The target is a metalloregulator ArsR/SmtB family transcription factor.

Target sequence: MQLAPTDVFKSLADDTRLRITLLIASADELCVCELTESLQTSQPKISRHLSLLRSTGLLLDRRQGQWVYYRLHPQLPVWVLNILQQTLAANQQWLADDLQRLQAMPRGPLNQPVCN

Starting minibinder sequence: GDDDDDDDDRRRRRRRRRRQHRREFRIIIAYNTRQFRNRILQGFNAFERKKEEGKLTEEEAREIMEYIEDRIEEFEEEARDMEEEFREEMREA

This is the structural model for those sequences.
């Protein structure tokens, strides 16, 4: 897979989209309700950002029952993966509140989120 | 002559591109394999935790196993897709 650098940086040049992408990179995969809780943002806004990130080729979604999970695209160029990992490592404080809310979410026995 | 020098430069650039594609393929496949392993371990850990607590119903055990089986199938398809894309990139390099 090849991604144009301007497309990648344009997609990530938004506070919410960057936070979504870094949270997913940290957690491997997340569903929409985990992101709404972590970022304290409405589901329609999160879903709109996820659609943009998917169309750029940064994320891939899958359905499991009634849940939609998002992960980093498995064919991401290595330079993109490296940027995301370095950004996440260097900016833990920027995400600290988001990560705390995510980690505080109640979970079922399969580590699935308890949402609503 | 002069045409030979240009052909040598094109061959060197192609070999460099191919080496870079192979390196990048190994990196991305290793990363995705590590994430897959972590997903599978999460499923097995959930199964063992419920079993040790005596809280594992037969339906819950089946759901956990189906989750694990689905993740395996998903990864196998993704690995085939990654290999196919790599082969296309090598042909075009």
């Amino acid at each position: 897979m090849q991604l144009a650098p301007t497309d990648v940086f344009k997609s990530l040049a938004d506070d919410t989209r960057l936070r979504i992408t870094l949270l997913i990179a940290s957690a491997d995969e997340l569903c929409v309700c985990e992101l709404t809780e972590s970022l304290q943002t409405s589901q329609p806004k999160i879903s709109r950002h996820l659609s943009l990130l998917r169309s750029t080729g940064l994320l891939l979604d899958r359905r499991q029952g009634q849940w939609v999970y998002y992960r980093l695209h498995p064919q991401l160029p290595v330079w993109v993966l490296n940027i995301l990992q370095q950004t996440l490592a260097a900016n833990q404080q920027w995400l600290a509140d988001d990560l705390q809310r995510l980690q505080a979410m109640p979970r079922g026995p399969l580590n699935q989120p308890v949402c609503n | 002559g002069d045409d030979d020098d240009d052909d040598d430069d094109r061959r060197r650039r192609r070999r460099r591109r191919r080496r870079q594609h192979r390196r990048e393929f190994r990196i991305i496949i290793a990363y995705n394999t590590r994430q897959f392993r972590n997903r599978i371990l999460q499923g097995f850990n959930a199964f063992e935790r419920k079993k040790e607590e005596g809280k594992l119903t037969e339906e819950e055990a089946r759901e956990i196993m189906e989750y694990i089986e689905d993740r395996i199938e998903e990864f196998e398809e993704e690995a085939r897709d990654m290999e196919e894309e790599f082969r296309e990139e090598m042909r075009e390099a």

All structures here were modeled, and every binding outcome is a prediction drawn from them, not a measurement.

## Round 1

If p.Glu24Asp, p.Asn32Arg and p.Arg71Val were made in the binder, predicted binding was far poorer. Binder Asn32 had hydrogen-bonded to target Arg71 and the Pro74 backbone, so an arginine there may have been crowded and repelled. The variant had no reliable pose to confirm this, and the starting design remained the current lead.

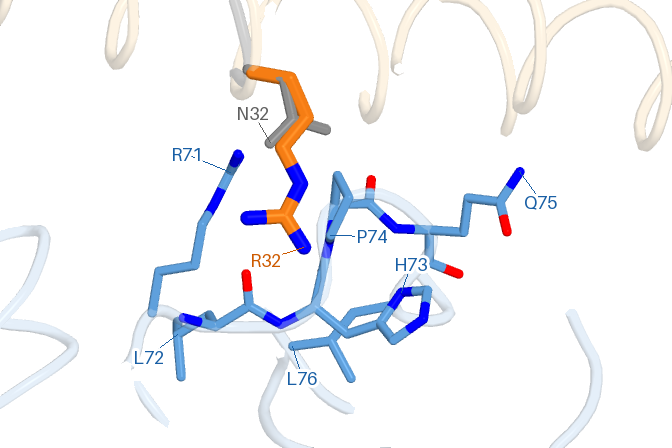
p.Asn32Arg overlaid on the earlier pose near target Arg71 and Pro74, with the old side chain gray, the new orange and target residues blue. Here and below, any dashes link polar atoms that lie close in one sampled model; the description keeps to bonds found in a majority of the models.

## Round 2

The p.Glu24Gln, p.Asp70Leu and p.Glu78Gln form was predicted to grip far less tightly and was dropped. Binder Glu24 had rested on target Val78, while Asp70 had no steady partner. Neutralizing Glu78 removed the charge behind its salt bridge to target Arg71, a plausible cause, although the docking was too uncertain to tell.

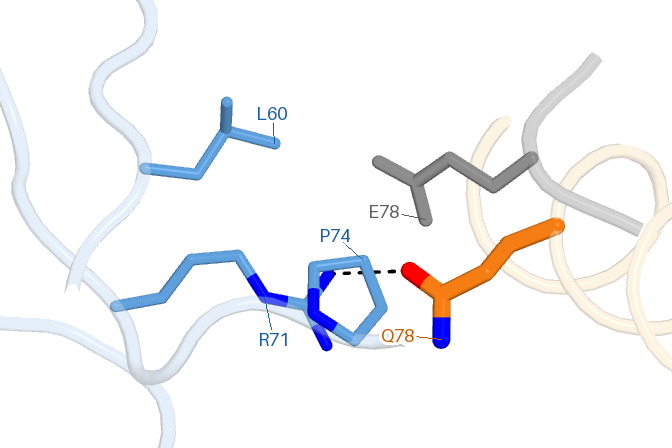
p.Glu78Gln beside target Leu60, Arg71 and Pro74.

## Round 3

Compared with the current lead, the binder carrying p.Tyr67Trp and p.Glu78Lys showed a large loss of predicted affinity. No convincing complex emerged. Tryptophan added bulk where binder Tyr67 had met target Gln64, and lysine put a positive charge where target Arg71 had paired with a negative one.

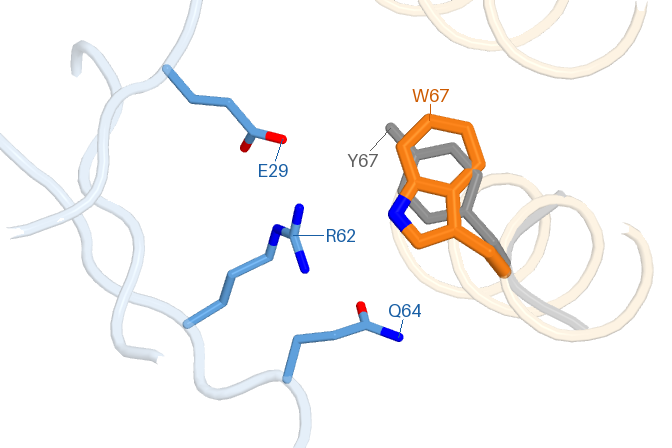
p.Tyr67Trp overlaid on the earlier pose near target Glu29, Arg62 and Gln64.

## Round 4

As I read the prediction, p.Arg71Lys with p.Glu78Tyr was a heavy loss for binding, and it left the pose unresolved. Lysine kept the charge of binder Arg71, but not the guanidinium that had hydrogen-bonded to target Gln64. Tyrosine again took away the acid at binder position 78.

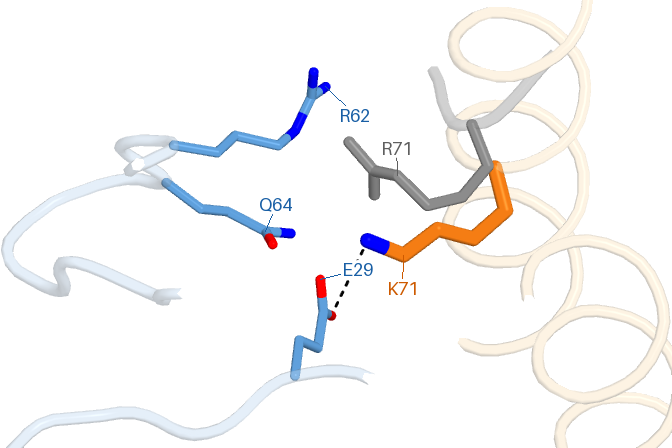
p.Arg71Lys beside target Glu29, Arg62 and Gln64.

## Round 5

With p.Glu24Asp and p.Glu78Asp, the binder was expected to bind far more tightly, and it became the current lead. Both acids lost a methylene but kept their partners: Asp24 lay on target Val78, and Asp78 bridged to target Arg71 and touched Pro74. Binder Glu74 now also packed against target Arg71, although hydrogen bonds from binder Asn32 and Arg71 disappeared. The shorter side chains perhaps allowed a closer fit, but neither could be credited alone.

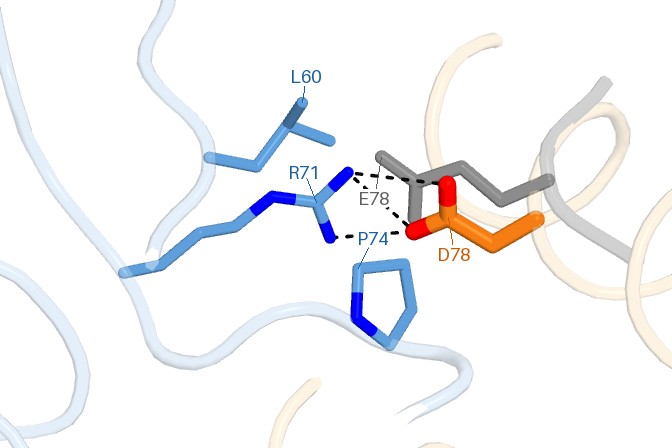
p.Glu78Asp beside target Leu60, Arg71 and Pro74.

## Round 6

If p.Arg39Met, p.Gln42Lys and p.Glu63Gln were added, binding was likely to be poorer, so the current lead stood. Binder Met39 gave up the salt bridge to target Asp28 and lay against Glu29. Lys42 only grazed the target. Gln63 settled on target Leu110, but binder Tyr67 left that leucine, and Glu85 lost contacts with target Met1 and Gln75.

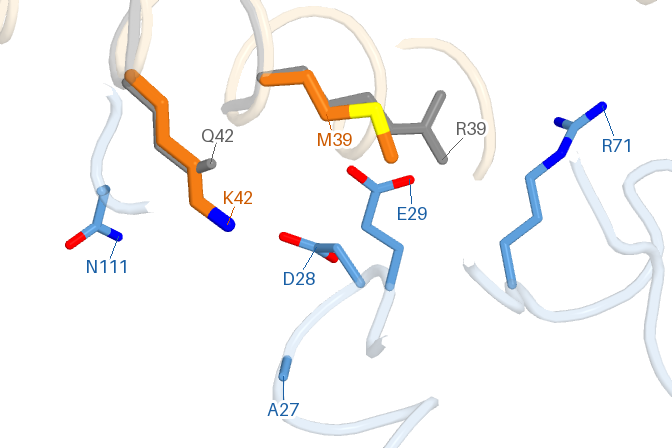
p.Arg39Met and p.Gln42Lys near target Asp28, Glu29 and Asn111.

## Round 7

The p.Tyr67Asn and p.Arg71Ala form had a far weaker predicted grip and no dependable pose. In the current lead, binder Tyr67 covered target Leu110, and binder Arg71 lay against target Arg62 despite their like charges. Shrinking both probably sacrificed useful packing.

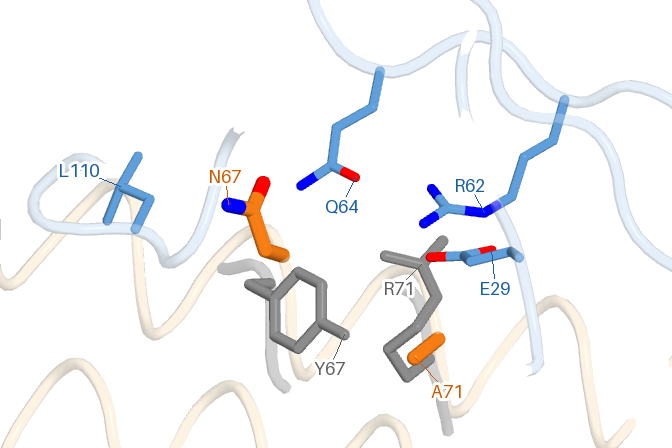
p.Tyr67Asn and p.Arg71Ala near target Arg62, Gln64 and Leu110.

## Round 8

Against the current lead, p.Arg10Pro with p.Gln42Lys showed essentially no change in predicted affinity, and neither was kept. Binder position 10, early in the first helix, had no lasting target contact with either residue. Lys42, like the glutamine, only brushed the loop around target Asn111. That suggested Lys42 alone had not caused the loss in round 6.

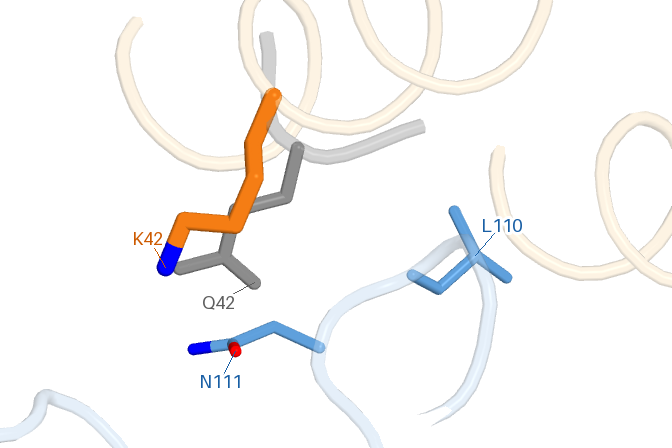
p.Gln42Lys beside target Leu110 and Asn111.

## Round 9

To my eye, p.Gln35Glu, p.Glu63Asp and p.Glu85Lys together were a large predicted loss. Binder Gln35 had packed on target Asp28, so glutamate risked repulsion. Lys85 reversed the charge of a residue that had hydrogen-bonded to target Gln75 and the Met1 backbone, while Glu63 had been peripheral. Without a trustworthy pose, these remained inferences.

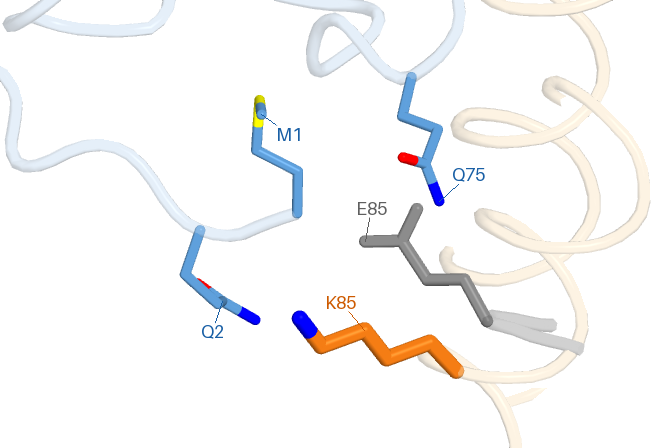
p.Glu85Lys overlaid on the earlier pose near target Met1, Gln2 and Gln75.

## Round 10

With p.Tyr31Ile, p.Arg71His and p.Asp78Glu, expected binding was far weaker, and the binder could not be placed with confidence. It lost the ring that had packed on target Leu81 and the long side chain alongside target Arg62. Glu78 undid half of round 5, but its separate cost was unknown.

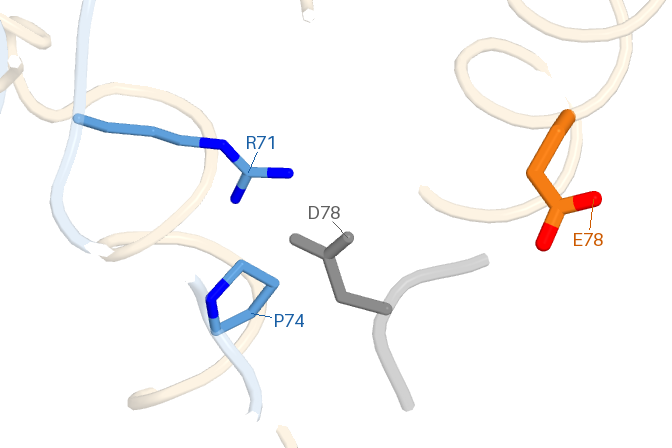
p.Asp78Glu overlaid on the earlier pose near target Arg71 and Pro74.

## Round 11

If p.Ile28Leu, p.Glu63Arg and p.Arg71Gln were made, modeled binding was poorer, and they were set aside. Binder Leu28 packed on target Leu76 and Val78, which isoleucine had only skimmed. However, Arg63 found no steady partner, Gln71 scarcely reached target Arg62, and binder Glu85 lost contacts with target Met1 and Gln75. Those losses apparently outweighed the new packing.

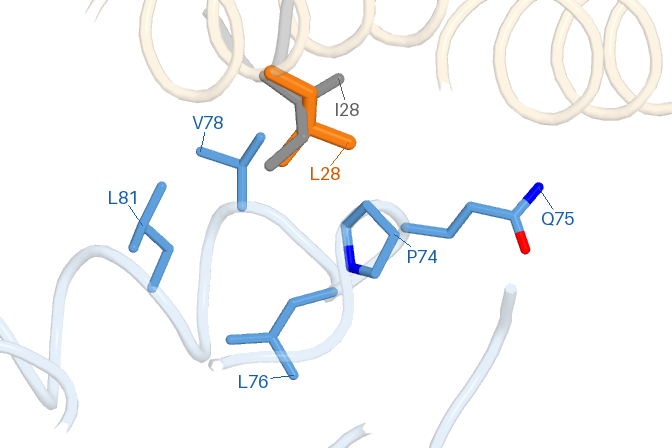
p.Ile28Leu among target Pro74, Leu76, Val78 and Leu81.

## Round 12

The p.Arg39Gln, p.Arg71Phe and p.Met82Arg form was predicted to hold far less tightly, with no settled binding mode. Binder Gln39 could not keep the salt bridge to target Asp28, and Phe71 placed a rigid ring where arginine had met target Arg62. Arg82 added charge at a position that had lightly touched target Pro74 and Gln75.

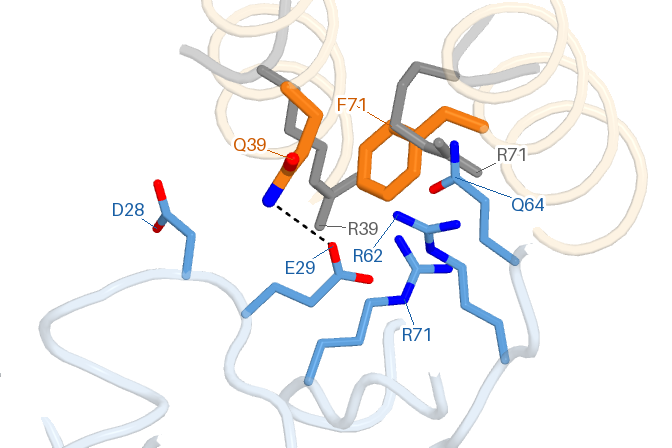
p.Arg39Gln and p.Arg71Phe near target Asp28, Glu29 and Arg62.

## Round 13

Relative to the current lead, p.Glu63Pro, p.Tyr67Ile and p.Arg71Gln brought a steep fall in computed affinity and no credible pose. All three lay along the binder's second helix, facing target Leu110 and Arg62. Proline may have distorted that helix, while the other two offered less surface for packing.

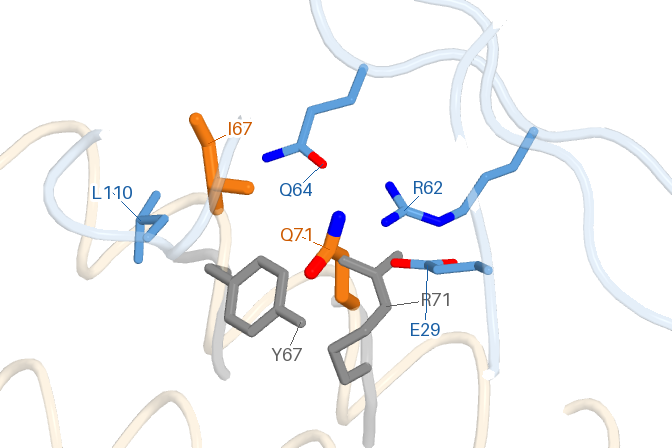
p.Tyr67Ile and p.Arg71Gln overlaid on the earlier pose near target Arg62, Gln64 and Leu110.

## Round 14

The way I saw it, p.Arg39Met, p.Lys50Asn and p.Glu60Leu were a predicted gain, and all three entered the current lead. Binder Asn50 hydrogen-bonded to the backbone of target Pro109, where lysine had only packed. Leu60 gave that proline a nonpolar partner in place of an unengaged glutamate, and binder Ala46 met target Leu110.

Met39 again lay on target Glu29, but this time binder Arg34 took over the salt bridge to Asp28. Since Met39 had also appeared in the weaker design of round 6, I suspected that the Pro109 contacts mattered more, though no variant separated them.

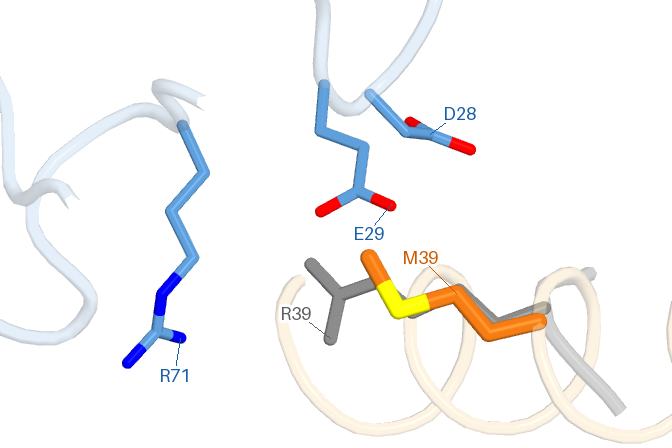
p.Arg39Met beside target Asp28, Glu29 and Arg71.

## Round 15

With p.Arg11Glu, p.Glu74Ile and p.Met82Ala, the binder was expected to bind less tightly and was not kept. Binder position 11 stayed clear of the interface, and position 82 remained marginal. Ile74 packed on target Arg62 but forfeited the salt bridge to target Arg71, the likeliest cost. Binder Asn32 and Gln42 also lost their hydrogen bonds to the target backbone.

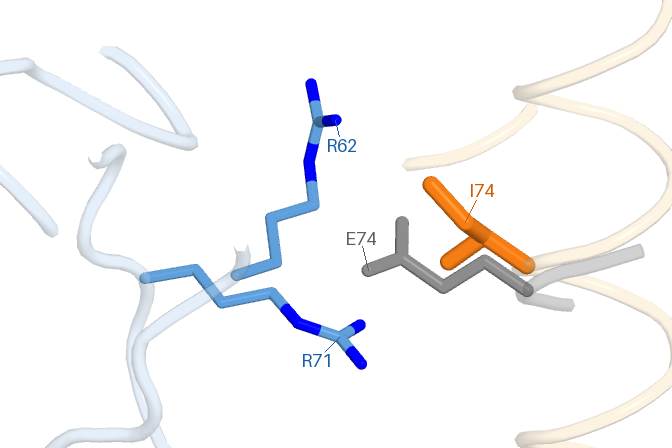
p.Glu74Ile beside target Arg62 and Arg71.

## Round 16

If p.Met39Lys, p.Glu74Gln and p.Glu85Arg were introduced, predicted binding was far poorer. Binder Lys39 bridged to target Asp28 and Glu29, and Arg85 hydrogen-bonded to the backbone at target Met1 and Gln75. Yet binder Arg34 lost target Asp28, and Gln74 touched target Arg71 without pairing charges. The contacts only partly explained so large a drop.

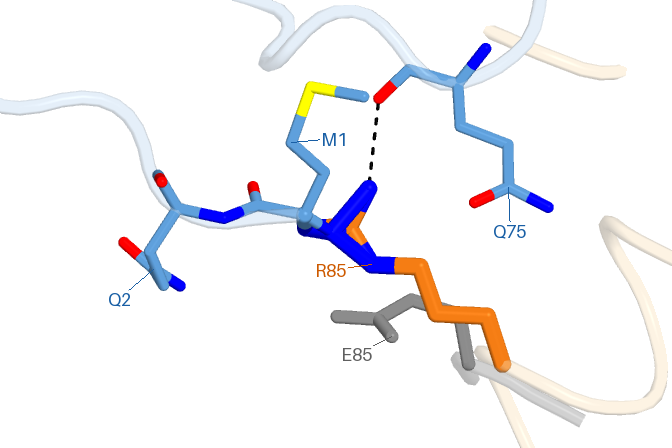
p.Glu85Arg beside target Met1, Gln2 and Gln75.

## Round 17

The p.Asp24Leu, p.Ile27Gln and p.Ile28Leu form gripped far less tightly in the model. All three binder positions had packed on target Val78. Leu24 and Gln27 still did, while Leu28 moved to target Gln75, and binder Gln42 lost its bond to the target Leu110 backbone. A polar glutamine probably suited the valine less well than isoleucine had.

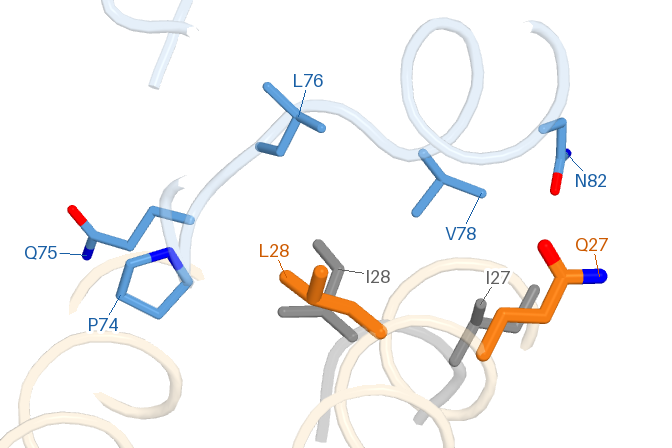
p.Ile28Leu and p.Ile27Gln near target Gln75, Leu76 and Val78.

## Round 18

Compared with the current lead, the binder carrying p.Gln42Met, p.Glu74Tyr and p.Glu85Met showed a large predicted loss of affinity, and its placement was uncertain. The replacements removed the binder groups that had hydrogen-bonded to the backbone at target Leu110 and Met1, along with an acid paired to target Arg71.

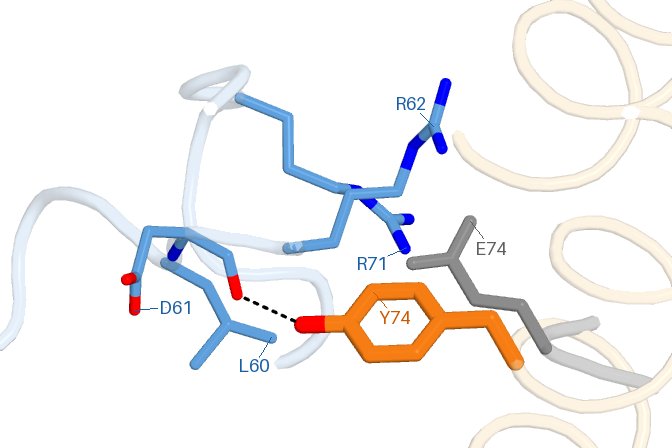
p.Glu74Tyr near target Asp61, Arg62 and Arg71.

## What the predictions favored

The best design came from round 14 and carried p.Glu24Asp, p.Arg39Met, p.Lys50Asn, p.Glu60Leu and p.Glu78Asp. It had a confidently modeled interface and was predicted to bind far better than the start.

Final sequence: GDDDDDDDDRRRRRRRRRRQHRRDFRIIIAYNTRQFRNMILQGFNAFERNKEEGKLTEELAREIMEYIEDRIEEFEEDARDMEEEFREEMREA

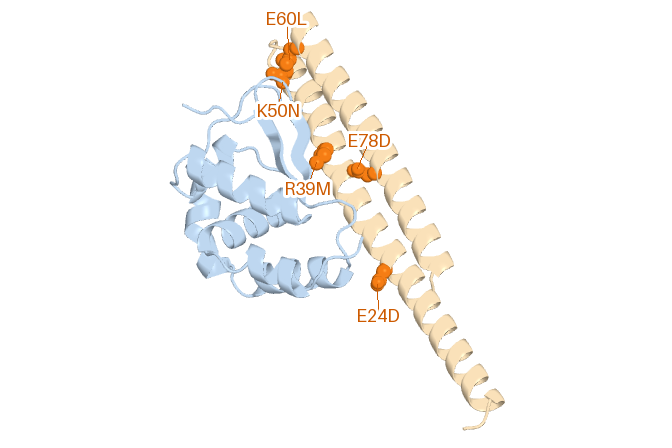
The final complex, with the target pale blue, the binder pale orange and side chains that differ from the start as orange spheres.

The predictions favored two binder acids, Glu74 and the short Asp78, against target Arg71. They favored nonpolar packing from binder Ile27, Ile28 and Tyr31 on target Val78 and Leu81, with Asp24 alongside. The target's Pro109–Leu110 loop suited nonpolar surface from binder Ala46, Leu60, Ile64 and Tyr67, plus backbone hydrogen bonds from Gln42, Arg49 and Asn50. Binder Asn32 and Glu85 bonded to the target backbone elsewhere, and Arg34 paired with target Asp28.

The models argued against removing the negative charge at binder positions 74 or 78, or replacing binder Tyr67, Glu85 or Arg71, even though that arginine faced a like charge. Because replacements always came in groups, these preferences were inferences from recurring patterns.